The target is an adhesin from Halopseudomonas, or possibly one domain of it. Its binding site is made mostly of beta strands, which a 93-residue minibinder meets with strands of its own.

Target sequence: MSIRLSVTGLGLLLTVGAQAAGTEVSIDSSAAHYQGNLMINQASGELQQQVNARAISAGAMPAVSVGQHREGEFAIDAGADLRAHIHGASFSDGNGVLGINQGAGAGNQQINGFRLGAGARPESLDDSVLAQSAAGSSFNSAAELHGAGERLVEIDDQAFSESRGVVQLNQGAGVGNRMVNNLSIRMVE

Starting binder: SNSISFDIELNKDNKSEVTDSEDDGDENKMRFPGVPEEDMKGAKLKEAYISDEDDDFVYVILTFETKKGKEIKVELKFKKLKGSYELVDVEKV

Co-folded model of the target and the binder:
Amino acid sequence: MSIRLSVTGLGLLLTVGAQAAGTEVSIDSSAAHYQGNLMINQASGELQQQVNARAISAGAMPAVSVGQHREGEFAIDAGADLRAHIHGASFSDGNGVLGINQGAGAGNQQINGFRLGAGARPESLDDSVLAQSAAGSSFNSAAELHGAGERLVEIDDQAFSESRGVVQLNQGAGVGNRMVNNLSIRMVE
Amino acid sequence: SNSISFDIELNKDNKSEVTDSEDDGDENKMRFPGVPEEDMKGAKLKEAYISDEDDDFVYVILTFETKKGKEIKVELKFKKLKGSYELVDVEKV
Repeated sequence: MSIRLSVTGLGLLLTVGAQAAGTEVSIDSSAAHYQGNLMINQASGELQQQVNARAISAGAMPAVSVGQHREGEFAIDAGADLRAHIHGASFSDGNGVLGINQGAGAGNQQINGFRLGAGARPESLDDSVLAQSAAGSSFNSAAELHGAGERLVEIDDQAFSESRGVVQLNQGAGVGNRMVNNLSIRMVE
Repeated sequence: SNSISFDIELNKDNKSEVTDSEDDGDENKMRFPGVPEEDMKGAKLKEAYISDEDDDFVYVILTFETKKGKEIKVELKFKKLKGSYELVDVEKV
């Protein structure tokens, strides 16, 4: 009984720059006239973690628990330019609560949280937890040879024009950024 | 890492507890209509209360103090639903 040998170079191909191609995320002229709760997660690159968490309760304040945990090694081309863009009149003429997570690069952790509770509430309540943690890491050092590439976040002037709501925005162009926006409102009594 | 957080409890005595916001970076933002982004950077929420209420709506005022000591107010309009609320408008006041 014998078996063939298989492969080899295949494993090498899986580690090539395709994983480092997480260089750009773009929202272009999108989501005009949105109404209510709109949540956008857009990511390019390895180990990106994004959450929009919304809890609207009739009665007791809702508890929200989000944990983002990242382990492991990841790499990005040290000289690559990383860009996150919102172009054109994206999200114009909207209303309500808009949450946007945009991440280009690697290992970014992004949370938007919105809670709204109504009605009488007893004293005992658990606060929400929006937690981010990371273990293991490290990367190419862009500063070793050519310096870091560009890290750009950009929003066109027309974006959000005439919108009449709350915007929670996380734009990450980089590596290992940790970003949280939270708005919690309780209407007691 | 950067975090912006507002925890707001509103009650009928027109005074509410607010929890500190944390510092932010260029990459995370909370936007309110009519308020320049530079004014929200590092702003603290100083006051929140129900300013008016009718059969269909509840109105909430949030008062921020910018890093330069200026006061900014926004009004949130909530539509009353069966047992809950929907945010339907925000306006700088």

At the start, the binder's first strand pairs through backbone hydrogen bonds with the target from Arg178 to Val188. Its second strand runs beside target Val167 to Gln171, and its last reaches target Arg164. All structures and binding changes here are computed predictions, with nothing measured at the bench.

## Mutant 1: positions 7 and 31

What happens with tyrosine in place of the binder's Asp7 and glycine in place of its Arg31? Asp7 hydrogen-bonds to target Asn182 and Ser184. Arg31 lies against target Phe160 and Val167, pairing backbones with the latter.

Result: This mutant is predicted to bind far worse and is dropped. Tyr7 still bonds to Asn182, while Gly31 keeps only the backbone pairing. Glycine may both uncover a hydrophobic patch and loosen the strand, though either mutation could be responsible.

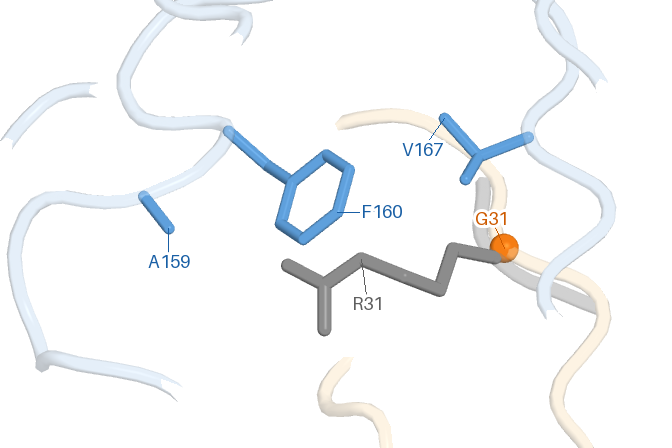
Glycine in place of Arg31 near target Ala159, Phe160 and Val167, with the old side chain gray, the new residue orange and the target blue. Only one of the repeated predictions is pictured each time, with dashes for its possible hydrogen bonds; the text follows the consensus of the predictions, so the two can differ.

## Mutant 2: position 89

Binder Asp89, in the last strand, forms a salt bridge with target Arg164. How does methionine do there?

Result: Predicted binding is worse, so Asp89 stays. Met89 only grazes Arg164, and the lost charge pairing is the likely cost.

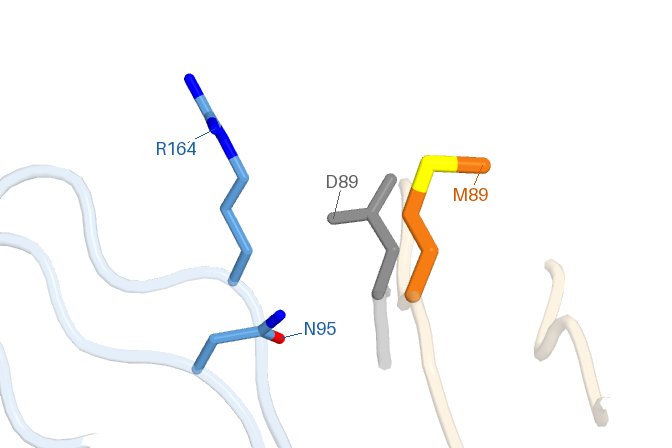
Methionine in place of Asp89, with target Asn95 and Arg164.

## Mutant 3: positions 9 and 78

Binder Glu9 touches target Val188 and forms a salt bridge with Arg186, while binder Phe78 rests on target Leu116 and Met187. What follows from threonine in place of Glu9 and isoleucine in place of Phe78?

Result: The pair is predicted to bind better, and both mutations are carried forward. Thr9 touches Val188 without the salt bridge, and Ile78 keeps both hydrophobic partners. Binder Gly83 gains a backbone bond to target Ala58. Both new residues are beta-branched and may steady their strands, but their effects cannot be separated.

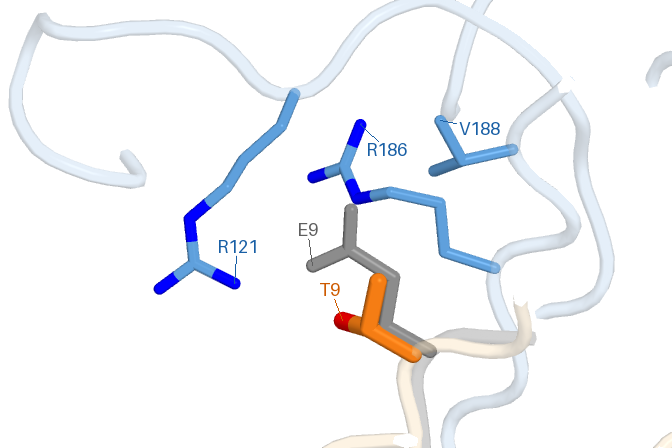
Threonine in place of Glu9, with target Arg121, Arg186 and Val188.

## Mutant 4: positions 4 and 17

What about asparagine in place of Ile4 and lysine in place of Glu17? Binder Ile4 pairs its backbone with target Val180 and Asn182, whereas Glu17 sits in a loop with no lasting target contact.

Result: The model predicts far worse binding, and neither is kept. Asn4 retains the backbone bonds and Lys17 stays clear of the target, but the binder's second strand loses contacts with target Val166, Val167 and Met179. Asparagine suits strands less than isoleucine does, which may unsettle the interface.

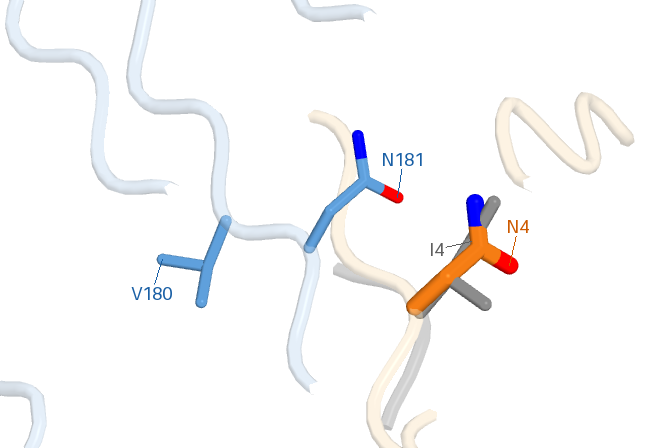
Asparagine in place of Ile4, with target Val180 and Asn181.

## Mutant 5: positions 8 and 83

Binder Ile8 pairs with target Ser184 and Arg186 and leans on Ile185, and binder Gly83 makes its loop's backbone bond to target Ala58. What do serine in place of Ile8 and valine in place of Gly83 do?

Result: The mutant is predicted to bind far worse and is discarded. It cannot be placed reliably on the target, so its contacts are unknown. Serine may remove needed hydrophobic bulk, or valine may strain the loop.

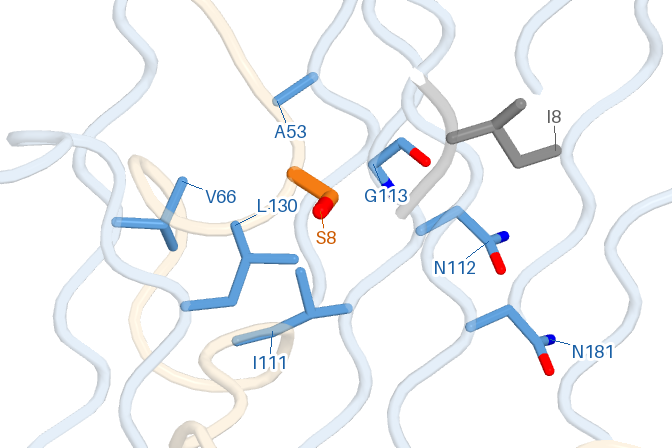
Serine in place of Ile8, laid onto the earlier design's pose, with target residues including Ala53, Val66, Ile111 and Leu130.

## Mutant 6: position 86

Binder Glu86, in the last strand, just brushes target Gly36. What does serine change?

Result: Predicted binding is about the same, and Glu86 remains. Ser86 makes no lasting target contact, suggesting that this side chain contributes little.

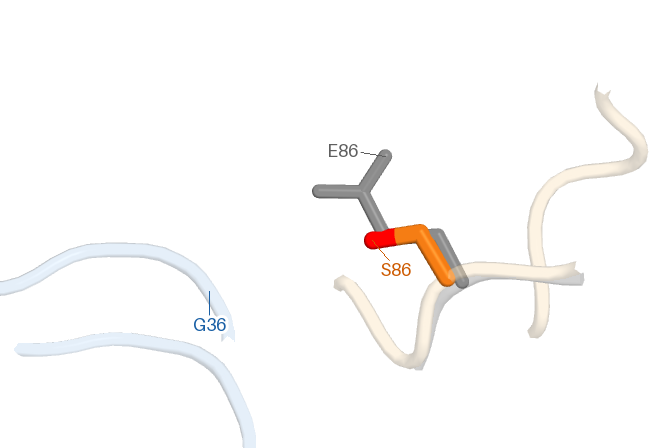
Serine in place of Glu86, with target Gly36.

## Mutant 7: positions 31 and 32

How does the binder fare with tyrosine in place of Arg31 and isoleucine in place of Phe32? Arg31 covers target Phe160 and Val167, and Phe32 sits against target Val166.

Result: It is predicted to bind far worse, so both are dropped. Tyr31 preserves arginine's contacts, but Ile32 leaves Val166 and only skims Gly165. Binder Met30 also loses Val166. Uncovering that valine is a plausible cause, though the tyrosine may share the blame.

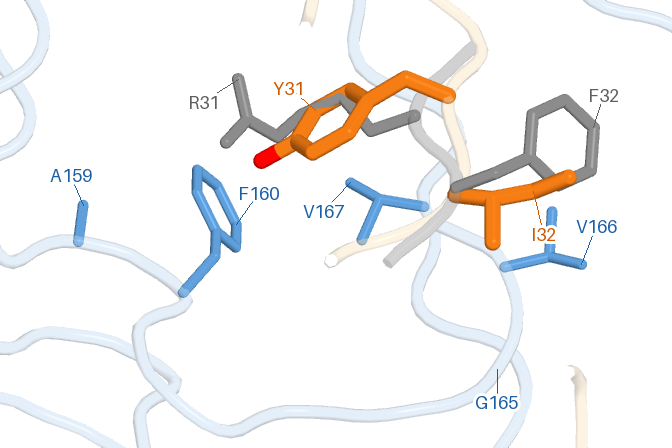
Tyrosine in place of Arg31 and isoleucine in place of Phe32, with target Ala159, Phe160, Gly165, Val166 and Val167.

## Mutant 8: position 28

Binder Asn28, in the second strand, touches target Asn170 and Met179 and hydrogen-bonds to the backbone of Val180. What happens with leucine there?

Result: This mutant is predicted to bind better and becomes the best design so far. Leu28 touches only Met179, and neighboring Lys29 gains contact with target Ile155. A nonpolar side chain beside methionine apparently outweighs the lost hydrogen bond.

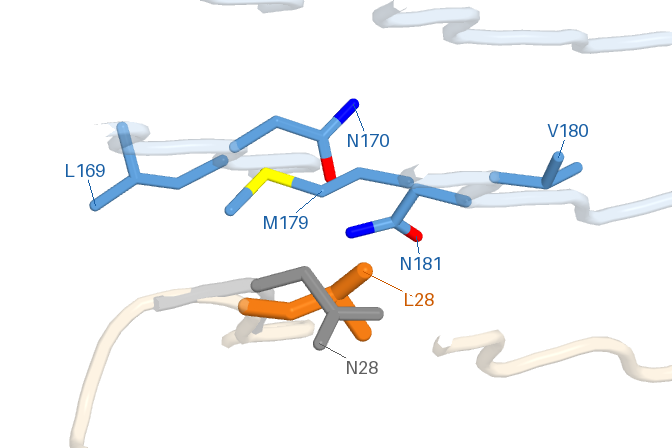
Leucine in place of Asn28, with target Leu169, Asn170, Met179, Val180 and Asn181.

## Mutant 9: position 4

With Leu28 present, what does asparagine in place of Ile4 do alone? Ile4 still pairs with target Val180 and Asn182.

Result: Far worse binding is predicted, and Ile4 stays. The backbone bonds survive, but binder Glu27 loses target Val153, Gln171 and Met179. Position 4's own contacts do not explain this, so isoleucine may help by holding the binder's strands in shape.

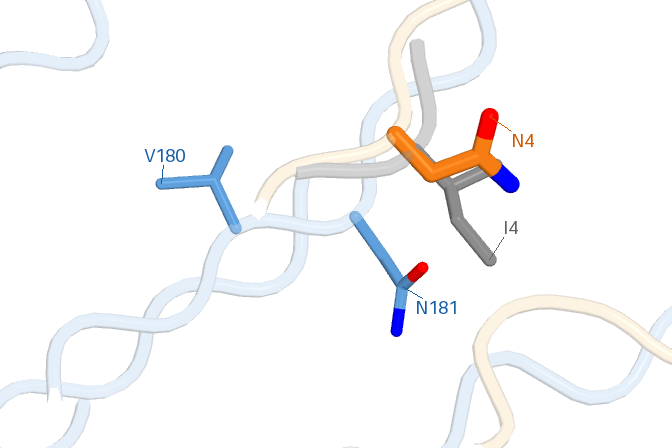
Asparagine in place of Ile4, beside target Val180 and Asn181.

## Mutant 10: positions 7 and 11

Binder Asp7 bonds to target Asn182 and Ser184, while Asn11, in a loop, grazes target Val188. What comes of arginine in place of Asp7 and lysine in place of Asn11?

Result: The mutant is predicted to bind worse and is set aside. Arg7 trades those bonds for a salt bridge with target Asp126 but comes close to target Arg115. Lys11 remains marginal. Repulsion between the arginines may contribute, though neither mutation is tested alone.

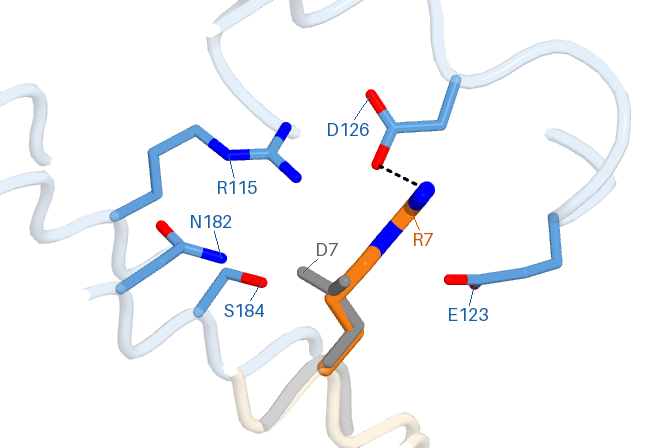
Arginine in place of Asp7, with target Arg115, Glu123, Asp126, Asn182 and Ser184.

## Mutant 11: position 29

What about valine in place of Lys29? This binder lysine touches target Ile155 and Leu169, and its backbone bonds to Leu169 and Asn181.

Result: Predicted binding hardly moves, and Lys29 is retained. Val29 loses Ile155 but keeps the rest, so the backbone bonds and Leu169 contact probably matter more than the charge.

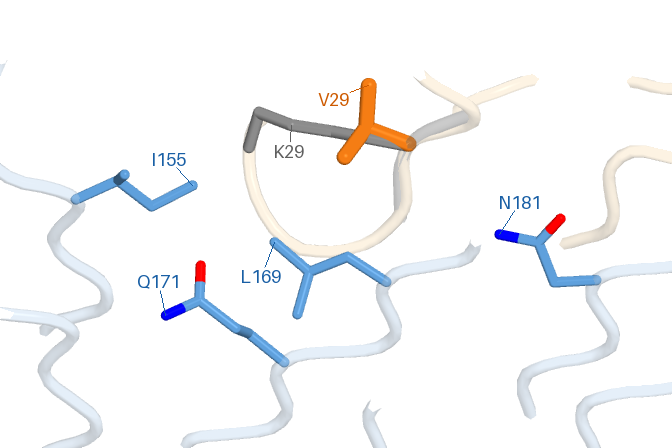
Valine in place of Lys29, with target Ile155, Leu169, Gln171 and Asn181.

## Mutant 12: positions 5 and 33

Binder Ser5 hydrogen-bonds to target Asn182, and Pro33, just past the second strand, rests on target Arg164 and Gly165. How do threonine in place of Ser5 and glycine in place of Pro33 fare?

Result: Together they are predicted to bind better, and both join the best design so far. Thr5 lies against Asn182, Gly33 forms a backbone bond with Gly165, and binder Phe32 gains target Leu183, although Asp7 loses its hydrogen bonds. Glycine has the backbone NH that proline lacks, which may extend the strand pairing, but threonine could also contribute.

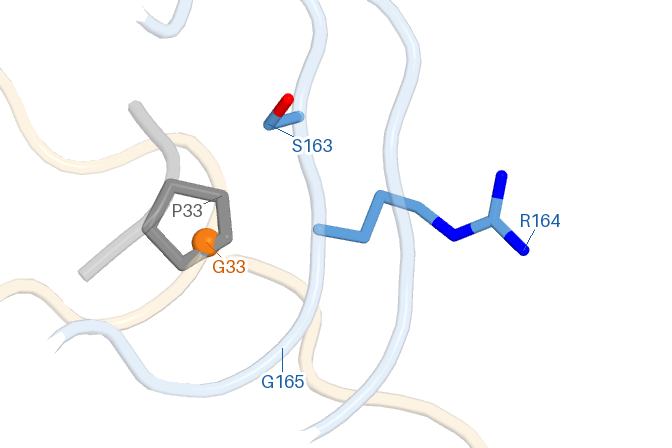
Glycine in place of Pro33, with target Ser163, Arg164 and Gly165.

## Mutant 13: position 4

Binder Ile4, now beside Thr5, still pairs with target Val180 and Asn182. What does asparagine do in this setting?

Result: It is predicted to bind worse and is not kept. Asn4 holds the pairing, but binder Ser3 loses contact with Val180, consistent with a less settled first strand.

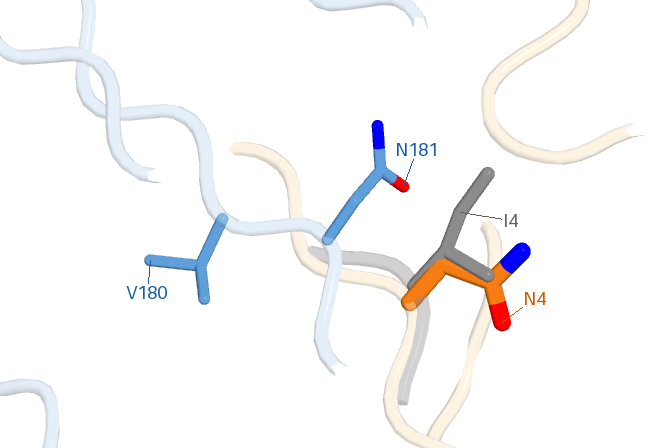
Asparagine in place of Ile4, near target Val180 and Asn181.

## Mutant 14: position 29

How does valine in place of Lys29 fare alongside Thr5 and Gly33? The lysine still contacts target Ile155, Leu169 and Asn181.

Result: Predicted binding is again essentially unchanged, so lysine stays. Valine gives up only Ile155, which appears dispensable.

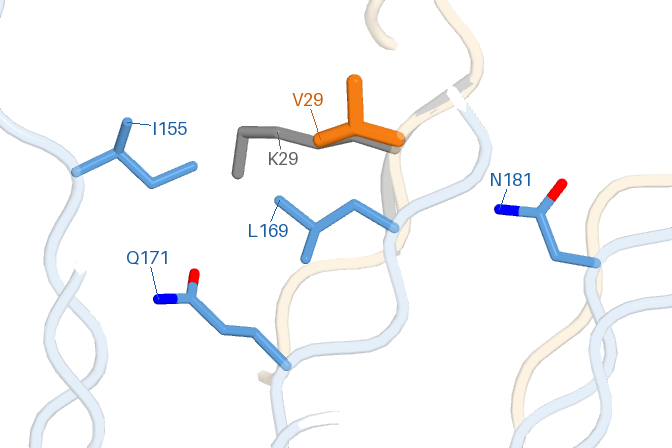
Valine in place of Lys29, near target Ile155, Leu169, Gln171 and Asn181.

## Mutant 15: positions 9 and 87

Binder Thr9 now hydrogen-bonds to target Arg186, and binder Leu87 nestles against target Val97 and Val166. What follows from aspartate in place of Thr9 and tryptophan in place of Leu87?

Result: The prediction is for far worse binding, with no dependable placement on the target, and both are dropped. Tryptophan may be too bulky beside the valines, or aspartate may weaken the first strand.

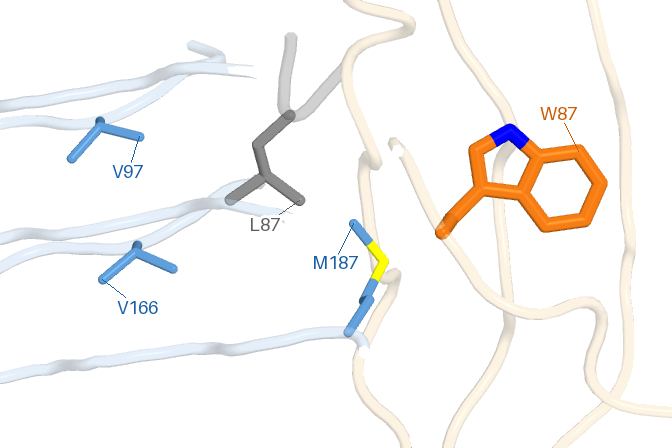
Tryptophan in place of Leu87, laid onto the earlier design's pose, with target Val97, Val166 and Met187.

## Mutant 16: positions 4 and 62

What happens with asparagine in place of Ile4 and methionine in place of Leu62? Binder Ile4 pairs with target Val180 and Asn182, while Leu62, in the fourth strand, has no lasting target contact.

Result: This mutant is predicted to bind worse and is dropped. Asn4 keeps its pairing and Met62 stays off the target, but binder Ser3 loses Val180 and binder Glu27 loses Val153 and Gln171. The pattern resembles asparagine alone, making it the likely cause.

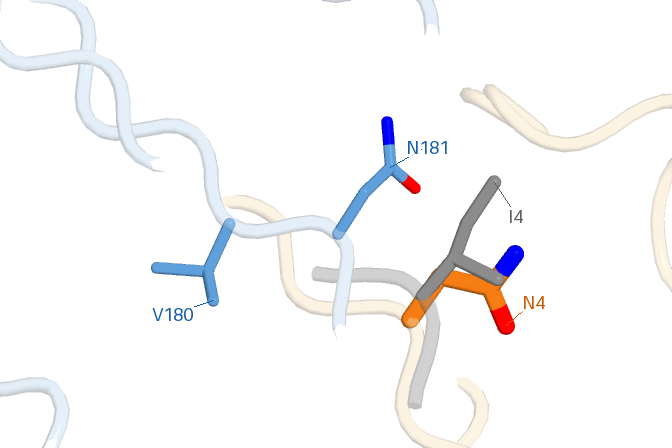
Asparagine in place of Ile4, next to target Val180 and Asn181.

## What the target wants

The best design overall is mutant 12, carrying Thr5, Thr9, Leu28, Gly33 and Ile78. It is predicted to bind far better than the starting binder, with a confidently modelled interface.

Final binder: SNSITFDITLNKDNKSEVTDSEDDGDELKMRFGGVPEEDMKGAKLKEAYISDEDDDFVYVILTFETKKGKEIKVELKIKKLKGSYELVDVEKV

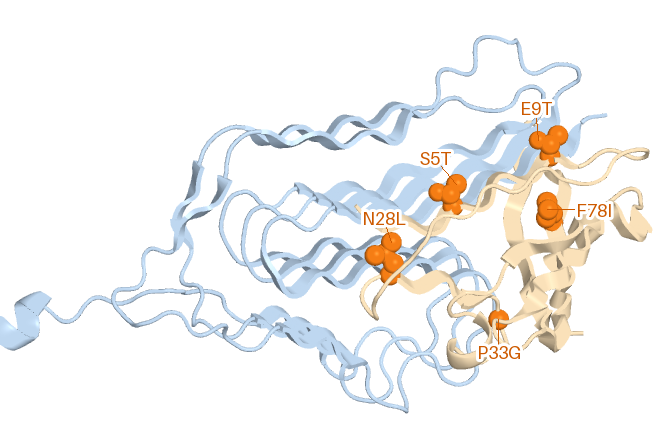
The final complex, with the target pale blue, the binder pale orange and side chains that differ from the start as orange spheres.

The predictions favor a binder that extends the target's strands, pairing positions 2 to 10 with target Arg178 to Val188, and positions 27 to 33 with target Gln171 back to Gly165. Strand-friendly residues suit the first stretch: isoleucine at 4 and, on evidence from paired mutations, threonine at 5 and 9 and isoleucine at 8.

Among side chains, the clearest preferences are leucine at 28 beside target Met179 and an acidic residue at 89 facing target Arg164. Less certainly, the predictions favor arginine at 31 over target Phe160, phenylalanine at 32 and leucine at 87 against target Val166, isoleucine at 78 against target Leu116 and Met187, and glycine at 33 and 83 for backbone bonding. Position 29 tolerates valine, and 86 tolerates serine.

The predictions argue against asparagine at 4 and losing the charge at 89. They also caution against bulky residues at 7, tryptophan at 87, and smaller side chains at 8, 31 and 32, though each of these was tried only alongside another mutation.